Biochemist: The target is tRNA threonylcarbamoyladenosine biosynthesis protein TsaE from Candidatus Terrybacteria, and the binder is an 88-residue minibinder.
Target sequence: MMIVPSDRSLERLGQRTARRILHQKKRQKGRFAAPSIIALVGPLGAGKTTFLRGFARGLGIRRRVVSPTFLLARRYRIPHRFEIRDSRFEIYPRWFWHLDVYRLHGHKDLAGLDFSEILVDPANIVAIEWAEKVKKALPKRTTWITFRHHSKGRIVHFRKPR
Starting binder sequence: SDDEEDIARNDRIIAEMTAVAKEYIALFAKAKSLDELLRLIEEGERRLKRLAKRLKLLTQEQKERVQTIVSRHAGYAYLAVERLKAQQ

The two are predicted to dock like this:
Amino acid sequence: MMIVPSDRSLERLGQRTARRILHQKKRQKGRFAAPSIIALVGPLGAGKTTFLRGFARGLGIRRRVVSPTFLLARRYRIPHRFEIRDSRFEIYPRWFWHLDVYRLHGHKDLAGLDFSEILVDPANIVAIEWAEKVKKALPKRTTWITFRHHSKGRIVHFRKPR
Amino acid sequence: SDDEEDIARNDRIIAEMTAVAKEYIALFAKAKSLDELLRLIEEGERRLKRLAKRLKLLTQEQKERVQTIVSRHAGYAYLAVERLKAQQ
């Protein structure tokens, strides 16, 4: 649990988190690949989107990241900054998916929207706002990040998967 | 052969790869042991690789389709391994 005093510090935390995920994926080789899903929980204005702007920057995405709100999902191409050796079957990150499930009624709504394919694909890095509403549909390996207001900024807490 | 023939030939091969991946993903979900599952994963990978060797001069769109087929096959293999480990 940490106090993050400013929006700039929160964006830098997002950026570092994305770099850690990319580094972990570069170390993964072979036919078994774990999904990369982060779940963002907290009230409006607690820093979820600010964190994700830094996160997207850490993936090398130059487009402005905006909450998808009524659109449910937005997809951003992750640029190929690393020289990948010629292997047709190496899995590398290709898409950052930003989901906002605020308007969904539960995990059952995800089953009807092809999002199971998004969540299973190791080439996707997925961030889900309001993820508590669909917790049963998320893999146990999901990283949960809780955001809360604090008089000196924001409280951010990373929970390890079970 | 000209570019149109290569594109059409690649599309047919990619359609076969899609069908093979769907077949093996369904078999992964039904596997009852880790030994059976690992054998199925190897079979699916072999068939996908054999088809991929026939691809020539892929467009960018075709490359993305092939990469998606392969990554989804691997993702469902991972989920099936985790399911069977949890059942031990």
């Amino acid at each position: 649990m940490m106090i993050v005093p400013s929006d700039r510090s929160l964006e830098r935390l997002g950026q570092r988190t994305a770099r850690r995920i990319l580094h972990q994926k570069k170390r993964q080789k072979g036919r078994f690949a774990a999904p990369s899903i982060i779940a963002l929980v907290g009230p409006l204005g607690a820093g979820k989107t600010t964190f994700l702007r830094g996160f997207a920057r850490g993936l090398g995405i130059r487009r402005r990241v905006v909450s998808p709100t009524f659109l449910l999902a937005r997809r951003y191409r992750i640029p190929h900054r690393f020289e990948i050796r010629d292997s047709r079957f190496e899995i590398y990150p290709r898409w950052f998916w930003h989901l906002d499930v605020y308007r969904l009624h539960g995990h059952k709504d995800l089953a009807g929207l092809d999002f199971s394919e998004i969540l299973v694909d190791p080439a996707n890095i997925v961030a889900i706002e309001w993820a508590e509403k669909v917790k049963k549909a998320l893999p146990k390996r999901t990283t949960w990040i809780t955001f809360r207001h604090h008089s000196k900024g924001r409280i951010v807490h990373f929970r390890k998967p079970r | 052969s000209d570019d149109e023939e290569d594109i059409a030939r690649n599309d047919r091969i990619i359609a076969e790869m899609t069908a093979v991946a769907k077949e093996y993903i369904a078999l992964f979900a039904k596997a009852k042991s880790l030994d059976e599952l690992l054998r199925l994963i190897e079979e699916g990978e072999r068939r996908l690789k054999r088809l991929a060797k026939r691809l020539k001069l892929l467009t960018q769109e075709q490359k993305e389709r092939v990469q998606t087929i392969v990554s989804r096959h691997a993702g469902y293999a991972y989920l099936a391994v985790e399911r069977l480990k949890a059942q031990q």
Everything said here about structure and binding comes from computation; none of it was measured at the bench. The first round makes E42Y/A74L in the starting design. What do those two binder residues do beforehand?

Structural biologist: Very little. E42, on the binder's second helix, only grazes the target's R31. A74, on the third helix, sits lightly against the target's R31, A33 and I91. With both replacements in, the design is inferior by the score, so the starting design remains the best design so far. The model gives no dependable placement for Y42 or L74, so there are no new contacts to interpret, and this round alone can't say which replacement does the harm.

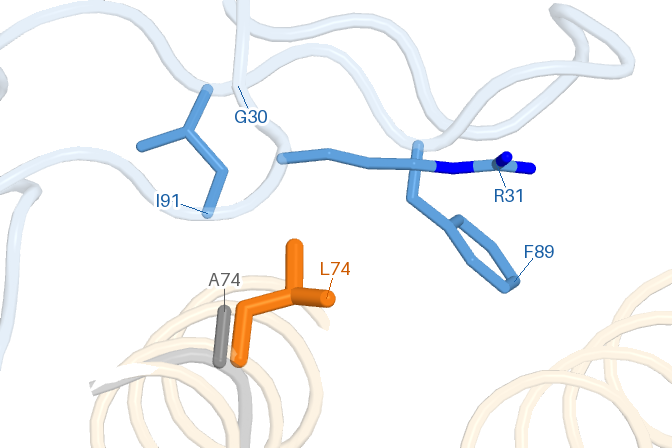
Close-up of A74L near the target's G30, R31, F89 and I91, with the old side chain in gray, the new one in orange and the target's residues in blue. Throughout, dashed lines are the polar contacts of just the one model drawn; the text goes by what most predictions agree on, which may be fewer bonds.

Biochemist: The next round returns to the starting design and makes G75W/Y78F, both on the third helix. What is there to begin with?

Structural biologist: G75 has slight contact with the target's A33, V120 and P122. Y78 does more: it lies against A33, A34, P35 and R141, and hydrogen-bonds to R141. The pair is much less likely to bind, by the model, and is not kept. Neither new side chain has a trustworthy position. One plausible reason is size, since tryptophan puts a large ring system where glycine had no side chain, but Y78F also removes a hydroxyl, and the two effects can't be separated.

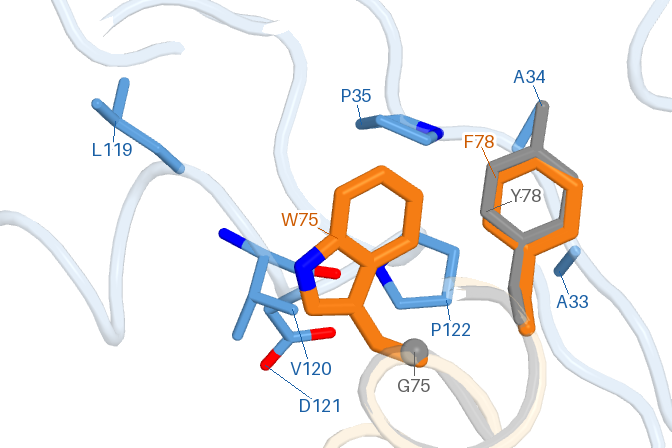
Close-up of Y78F and G75W, laid onto the earlier design's pose, with the target's A33, A34, P35, L119, V120, D121 and P122.

Biochemist: Still from the starting design, I7E/E45D: one replacement on the first helix and one on the second. Do both residues face the target?

Structural biologist: Only E45 does. It packs against the target's R31 and forms a salt bridge with it, while I7 has no lasting contact with the target. Computed binding stays about level, and the starting design is retained. D45 still rests on R31 but no longer forms the salt bridge, and elsewhere the binder's R72 stops packing on the target's E117. Aspartate's shorter side chain may explain the lost salt bridge, which seems to matter little here.

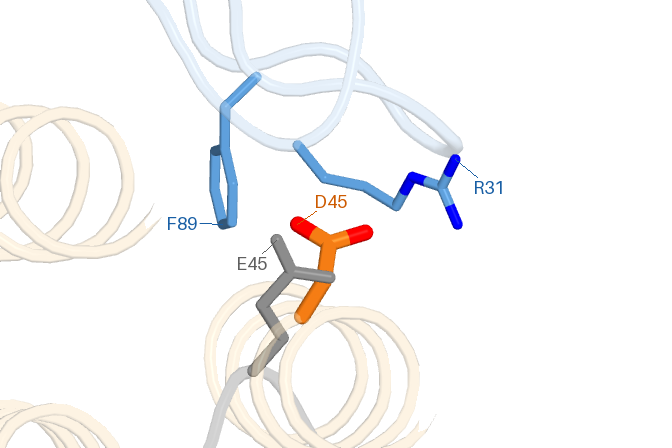
Close-up of E45D with the target's R31 and F89.

Biochemist: Now Q67F on the third helix, again in the starting design. What does Q67 touch?

Structural biologist: Just the target's R94. The replacement leaves the predicted affinity essentially unchanged, so it isn't carried forward. Yet F67 reaches much more of the target, packing on F82, I91, Y92, R94 and A123. The contacts don't explain why that broader packing brings no predicted gain.

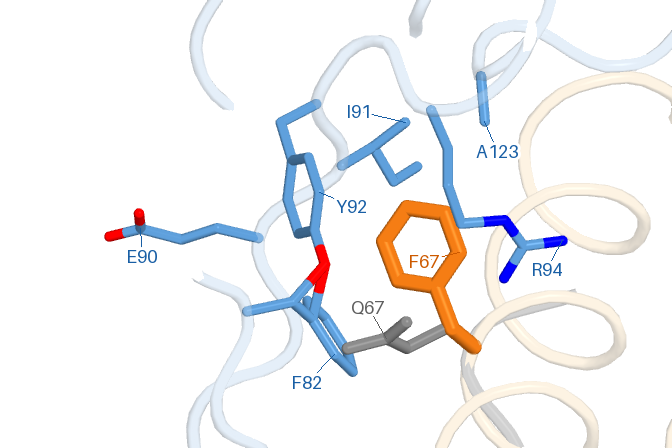
Close-up of Q67F with the target's F82, E90, I91, Y92, R94 and A123.

Biochemist: L38Y comes next, on the second helix of the starting design. L38 packs on the target's F32. What happens with tyrosine there?

Structural biologist: By the score, the two versions are nearly equal, and the starting design stays in place. Y38 also packs on F32. Elsewhere, the binder's K63 gains packing on the target's F82, while R72 loses its packing on E117. The likely reason for the small effect is that leucine and tyrosine can both offer F32 a nonpolar surface.

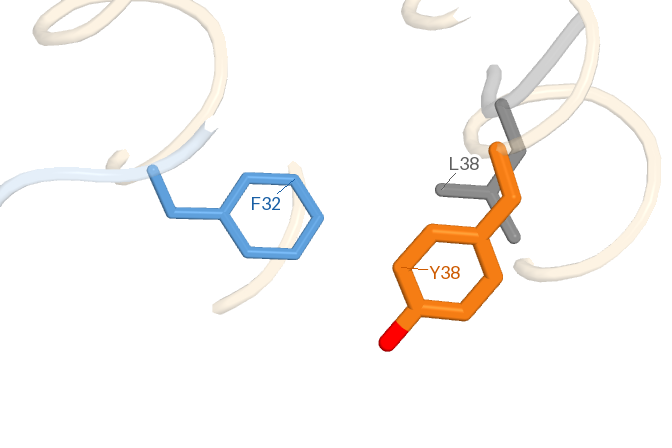
Close-up of L38Y with the target's F32.

Biochemist: A74L now appears without E42Y, in the starting design. A74 has only those light contacts with R31, A33 and I91. Does testing it alone help?

Structural biologist: It does. The modelled interaction is weaker with A74L by itself, so this replacement is enough to cause a loss, and it is not kept. What Y42 contributed in the first round remains unknown. L74 again lacks a reliable placement. A reasonable inference is that leucine suits this spot poorly because it adds bulk beside R31 without any polar group.

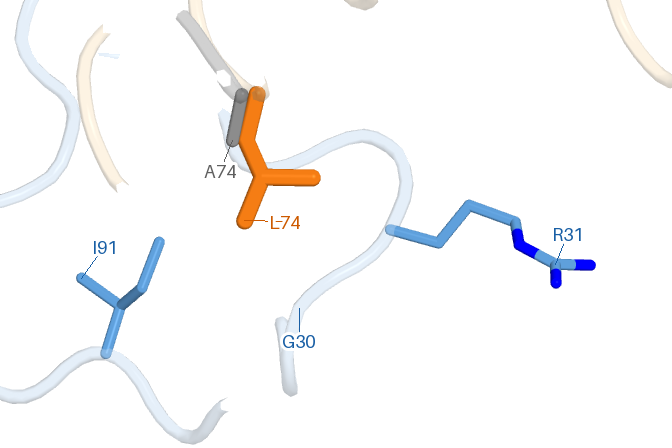
Close-up of A74L with the target's G30, R31 and I91.

Biochemist: Position 74 changes again in E64K/A74P, made in the starting design. What is E64 doing?

Structural biologist: E64, on the third helix, forms a salt bridge with the target's R77; A74 has the same slight contacts as before. The double replacement is expected to reduce affinity greatly, and it is dropped. The model can't place either new residue with confidence. Both are chemically suspect: lysine brings positive charge towards R77, and proline tends to disrupt a helix. Their shares of the loss can't be divided.

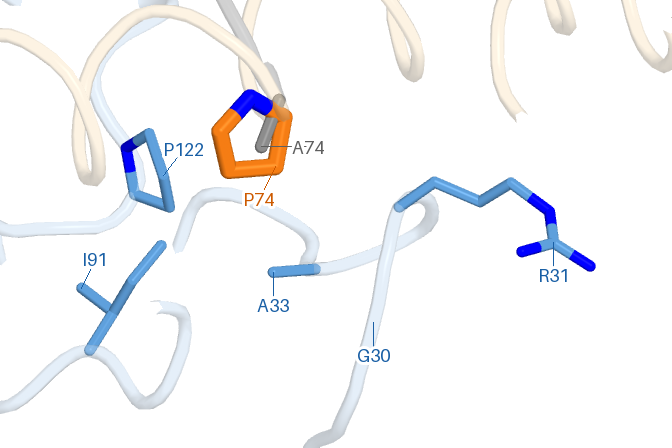
Close-up of A74P with the target's G30, R31, A33, I91 and P122.

Biochemist: K49R is the next single replacement in the starting design. K49 is on the second helix, packed on the target's F89. How does arginine compare?

Structural biologist: The model sees no real difference, and K49 is retained. R49 packs on F89 too. Both side chains are long and positively charged, which probably explains why they are interchangeable here.

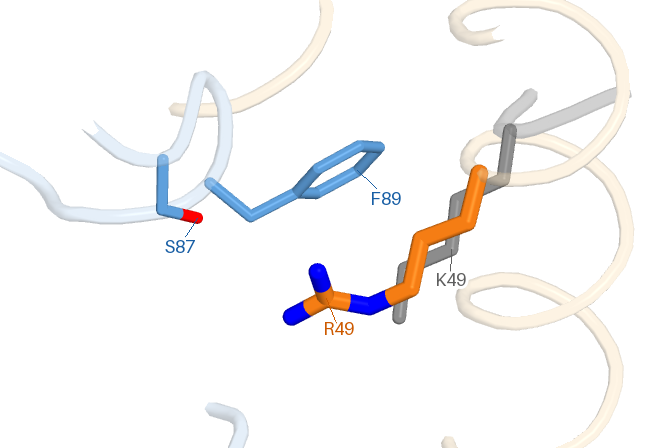
Close-up of K49R with the target's S87 and F89.

Biochemist: Then A74K/Y78W, also from the starting design. A74 barely engages the target, whereas Y78 packs on A33, A34, P35 and R141 and hydrogen-bonds to R141. What does this pair do?

Structural biologist: It is superior by the score and becomes the best design so far. The side chain of K74 hydrogen-bonds to the backbone of the target's G30 and F89 and packs on R31, F32 and I91; the backbones of K74 and A33 also hydrogen-bond. W78 covers F32, A33, A34, P35, P139 and R141, without the tyrosine's hydrogen bond. The binder's A77 gains packing on F32, while E45 loses its salt bridge with R31 and R72 its packing on E117. Lysine's polar end and tryptophan's larger surface are both plausible contributors, but the round doesn't separate them.

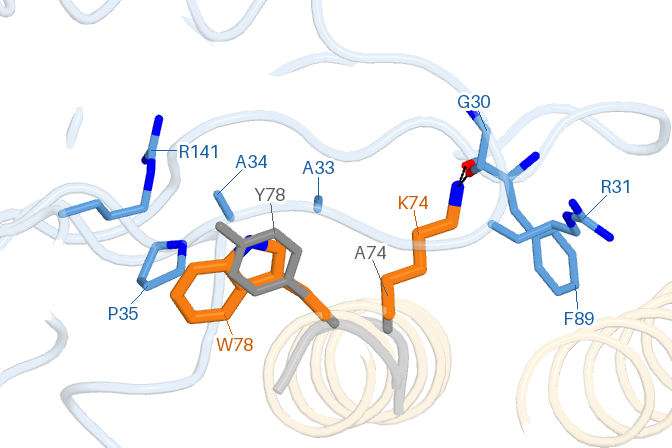
Close-up of Y78W and A74K with the target's G30, R31, A33, A34, P35, F89 and R141.

Biochemist: With K74 and W78 in place, Q67F is tried again. Q67 still packs only on R94. Is the result the same as before?

Structural biologist: No, this time computed binding goes up, and F67 is carried forward. It packs on the target's I91, Y92, R94 and A123. Alongside it, the binder's E64 gains a salt bridge with R94 and V70 gains packing on I91, though S71 loses its contact with P122. The aromatic ring offers a broad surface, but it did so in the starting design as well. The changed surroundings may matter, though the contacts don't prove how.

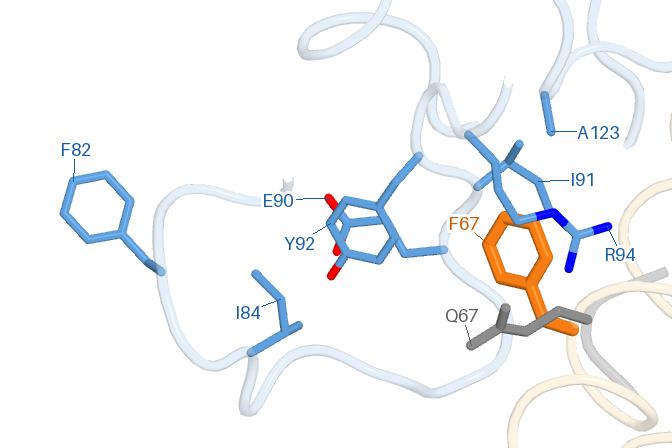
Close-up of Q67F with the target's F82, I84, E90, I91, Y92, R94 and A123.

Biochemist: From that design, the next round makes F67Q/W78M. F67 packs on I91, Y92, R94 and A123, and W78 on F32, A33, A34, P35, P139 and R141. What follows?

Structural biologist: The pair is less likely to bind, by the model, so F67 and W78 stay. Q67 merely grazes Y92, and M78 keeps only F32 and A33. S71 does gain packing on I91 and P122, and the binder's E82 gains a salt bridge with R141, but L79 loses V120. The probable reason is the loss of two broad aromatic surfaces, though neither is tested separately.

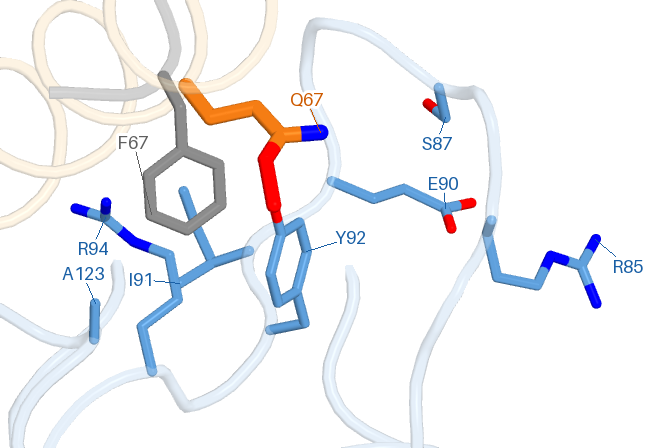
Close-up of F67Q with the target's R85, S87, E90, I91, Y92, R94 and A123.

Biochemist: R72L is next, on the third helix of the best design so far. R72 has a salt bridge with the target's E117. What does leucine do?

Structural biologist: It is expected to enhance affinity, and L72 joins the best design so far. L72 packs on E117 and D121, but the salt bridge is gone, and the binder's Y76 loses both its hydrogen bond to E117 and its packing there. Those contacts alone would not suggest an improvement, so its cause remains open.

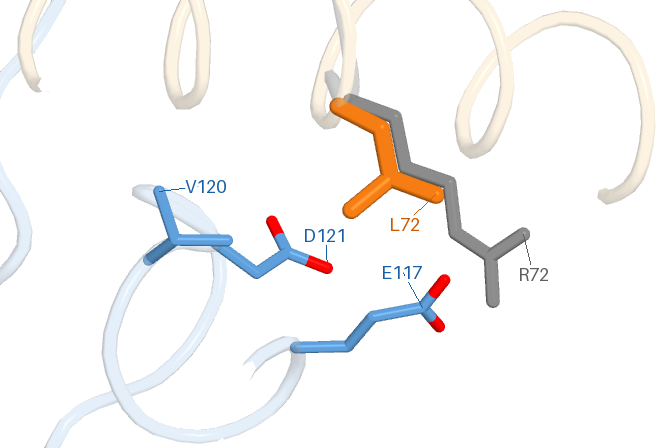
Close-up of R72L with the target's E117, V120 and D121.

Biochemist: L48E/K49A now alters two neighbours on the second helix. L48 packs on the target's F89; K49 packs on R88 and F89, and its side chain hydrogen-bonds to the backbone of S87. How do the replacements fare?

Structural biologist: The modelled interaction gets weaker, and L48 and K49 are kept. Neither E48 nor A49 holds a steady contact with the target. The binder's I41 gains F32 and V66 gains F89, but T68 loses its hydrogen bond to R94, V70 its packing on I91, and K74 its hydrogen bond to the backbone of G30. The loss of packing on F89 from both positions is a likely factor: glutamate is charged and alanine is short.

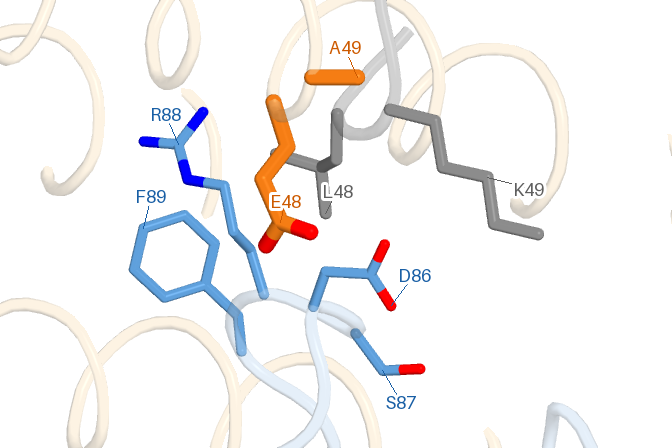
Close-up of K49A and L48E with the target's D86, S87, R88 and F89.

Biochemist: Next, F67I/L72F in the best design so far. F67 packs on F82, I91, Y92, R94 and A123, and L72 on E117 and D121. Does this exchange of shapes work?

Structural biologist: Computed binding goes down sharply, so F67 and L72 remain. I67 keeps only F82 and R94, while F72 contacts E117, V120 and D121. Isoleucine's smaller, nonaromatic side chain probably covers too little of this surface. F72 loses no listed contact, so its part in the result is unclear.

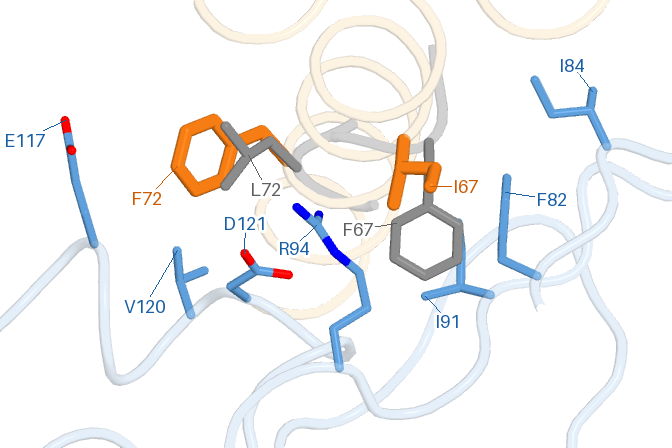
Close-up of F67I and L72F with the target's F82, I84, I91, R94, E117, V120 and D121.

Biochemist: S71H/W78F follows, both on the third helix. S71 hydrogen-bonds to the target's D121, and W78 packs on F32, A33, A34, P35, P139 and R141. What is the outcome?

Structural biologist: By the score, this version is far inferior, and S71 and W78 are retained. No dependable position emerges for H71 or F78. Phenylalanine is smaller than tryptophan and histidine is bulkier than serine, so either could fit less well, but the round can't assign the loss.

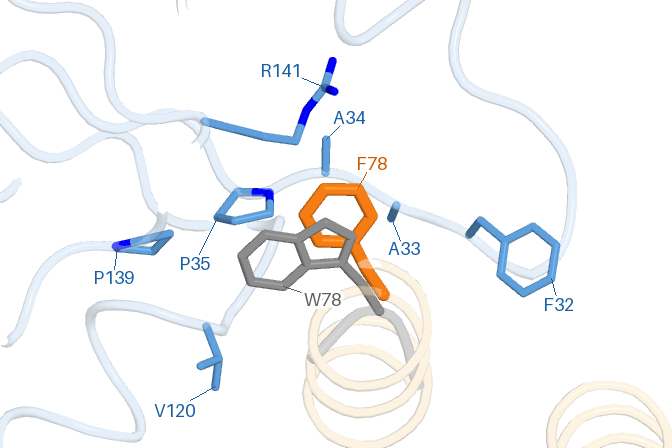
Close-up of W78F with the target's F32, A33, A34, P35, V120, P139 and R141.

Biochemist: And E42D/L79Q, in the same best design so far? E42 only grazes R31, and L79, on the third helix, packs on V120.

Structural biologist: The model rates this pair more likely to bind, and both replacements are carried forward. D42 packs on R31 and forms a salt bridge with it. Q79 still packs on V120, while F67 gives up its contact with F82. The new pairing of opposite charges at R31 is a plausible reason, but the contribution of Q79 isn't isolated.

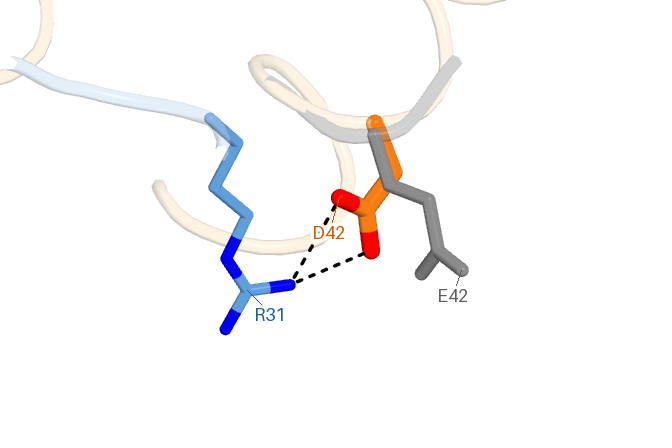
Close-up of E42D with the target's R31.

Biochemist: So which design finishes as the overall best?

Structural biologist: The one from that last round, carrying E42D, Q67F, R72L, A74K, Y78W and L79Q. It is predicted to bind far better than the starting design, and its modelled interface is confident.
Final binder sequence: SDDEEDIARNDRIIAEMTAVAKEYIALFAKAKSLDELLRLIDEGERRLKRLAKRLKLLTQEQKERVFTIVSLHKGYAWQAVERLKAQQ

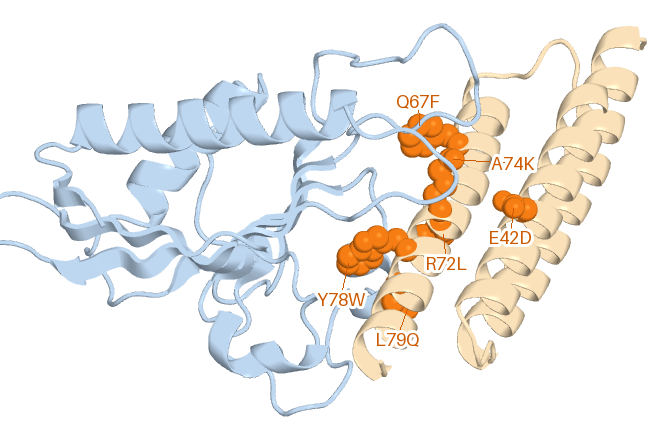
The whole final complex, with the target in pale blue, the binder in pale orange and the side chains that differ from the start as orange spheres.

Biochemist: What, then, does this target want from a binder?

Structural biologist: The predictions favor a third helix that presents broad aromatic surfaces at two places. At position 78, tryptophan covers F32 to P35, P139 and R141; it arrived with K74, and smaller replacements lost only in company with other changes. At position 67, phenylalanine suits I91, Y92, R94 and A123, but its benefit appeared only once K74 and W78 were present.

Between them, position 74 favors lysine, which can reach backbone on the target's loops. Leucine there is unfavorable even alone, and proline is a poor prospect. At position 72, leucine beside E117 and D121 is favored over arginine, for reasons the contacts leave open.

The second helix should keep a nonpolar residue at 48 and a long, positively charged one at 49, next to F89; lysine and arginine score alike at 49. Acidic side chains suit the target's arginines: D42 at R31, and E64 at R77 and R94. S71 is worth keeping for its hydrogen bond to D121.

It seems wise to avoid positive charge at 64, a large side chain at 75 and the loss of packing on F89, although each of those warnings comes from paired replacements. Positions 38 and 45 look more forgiving, at least for the replacements tried.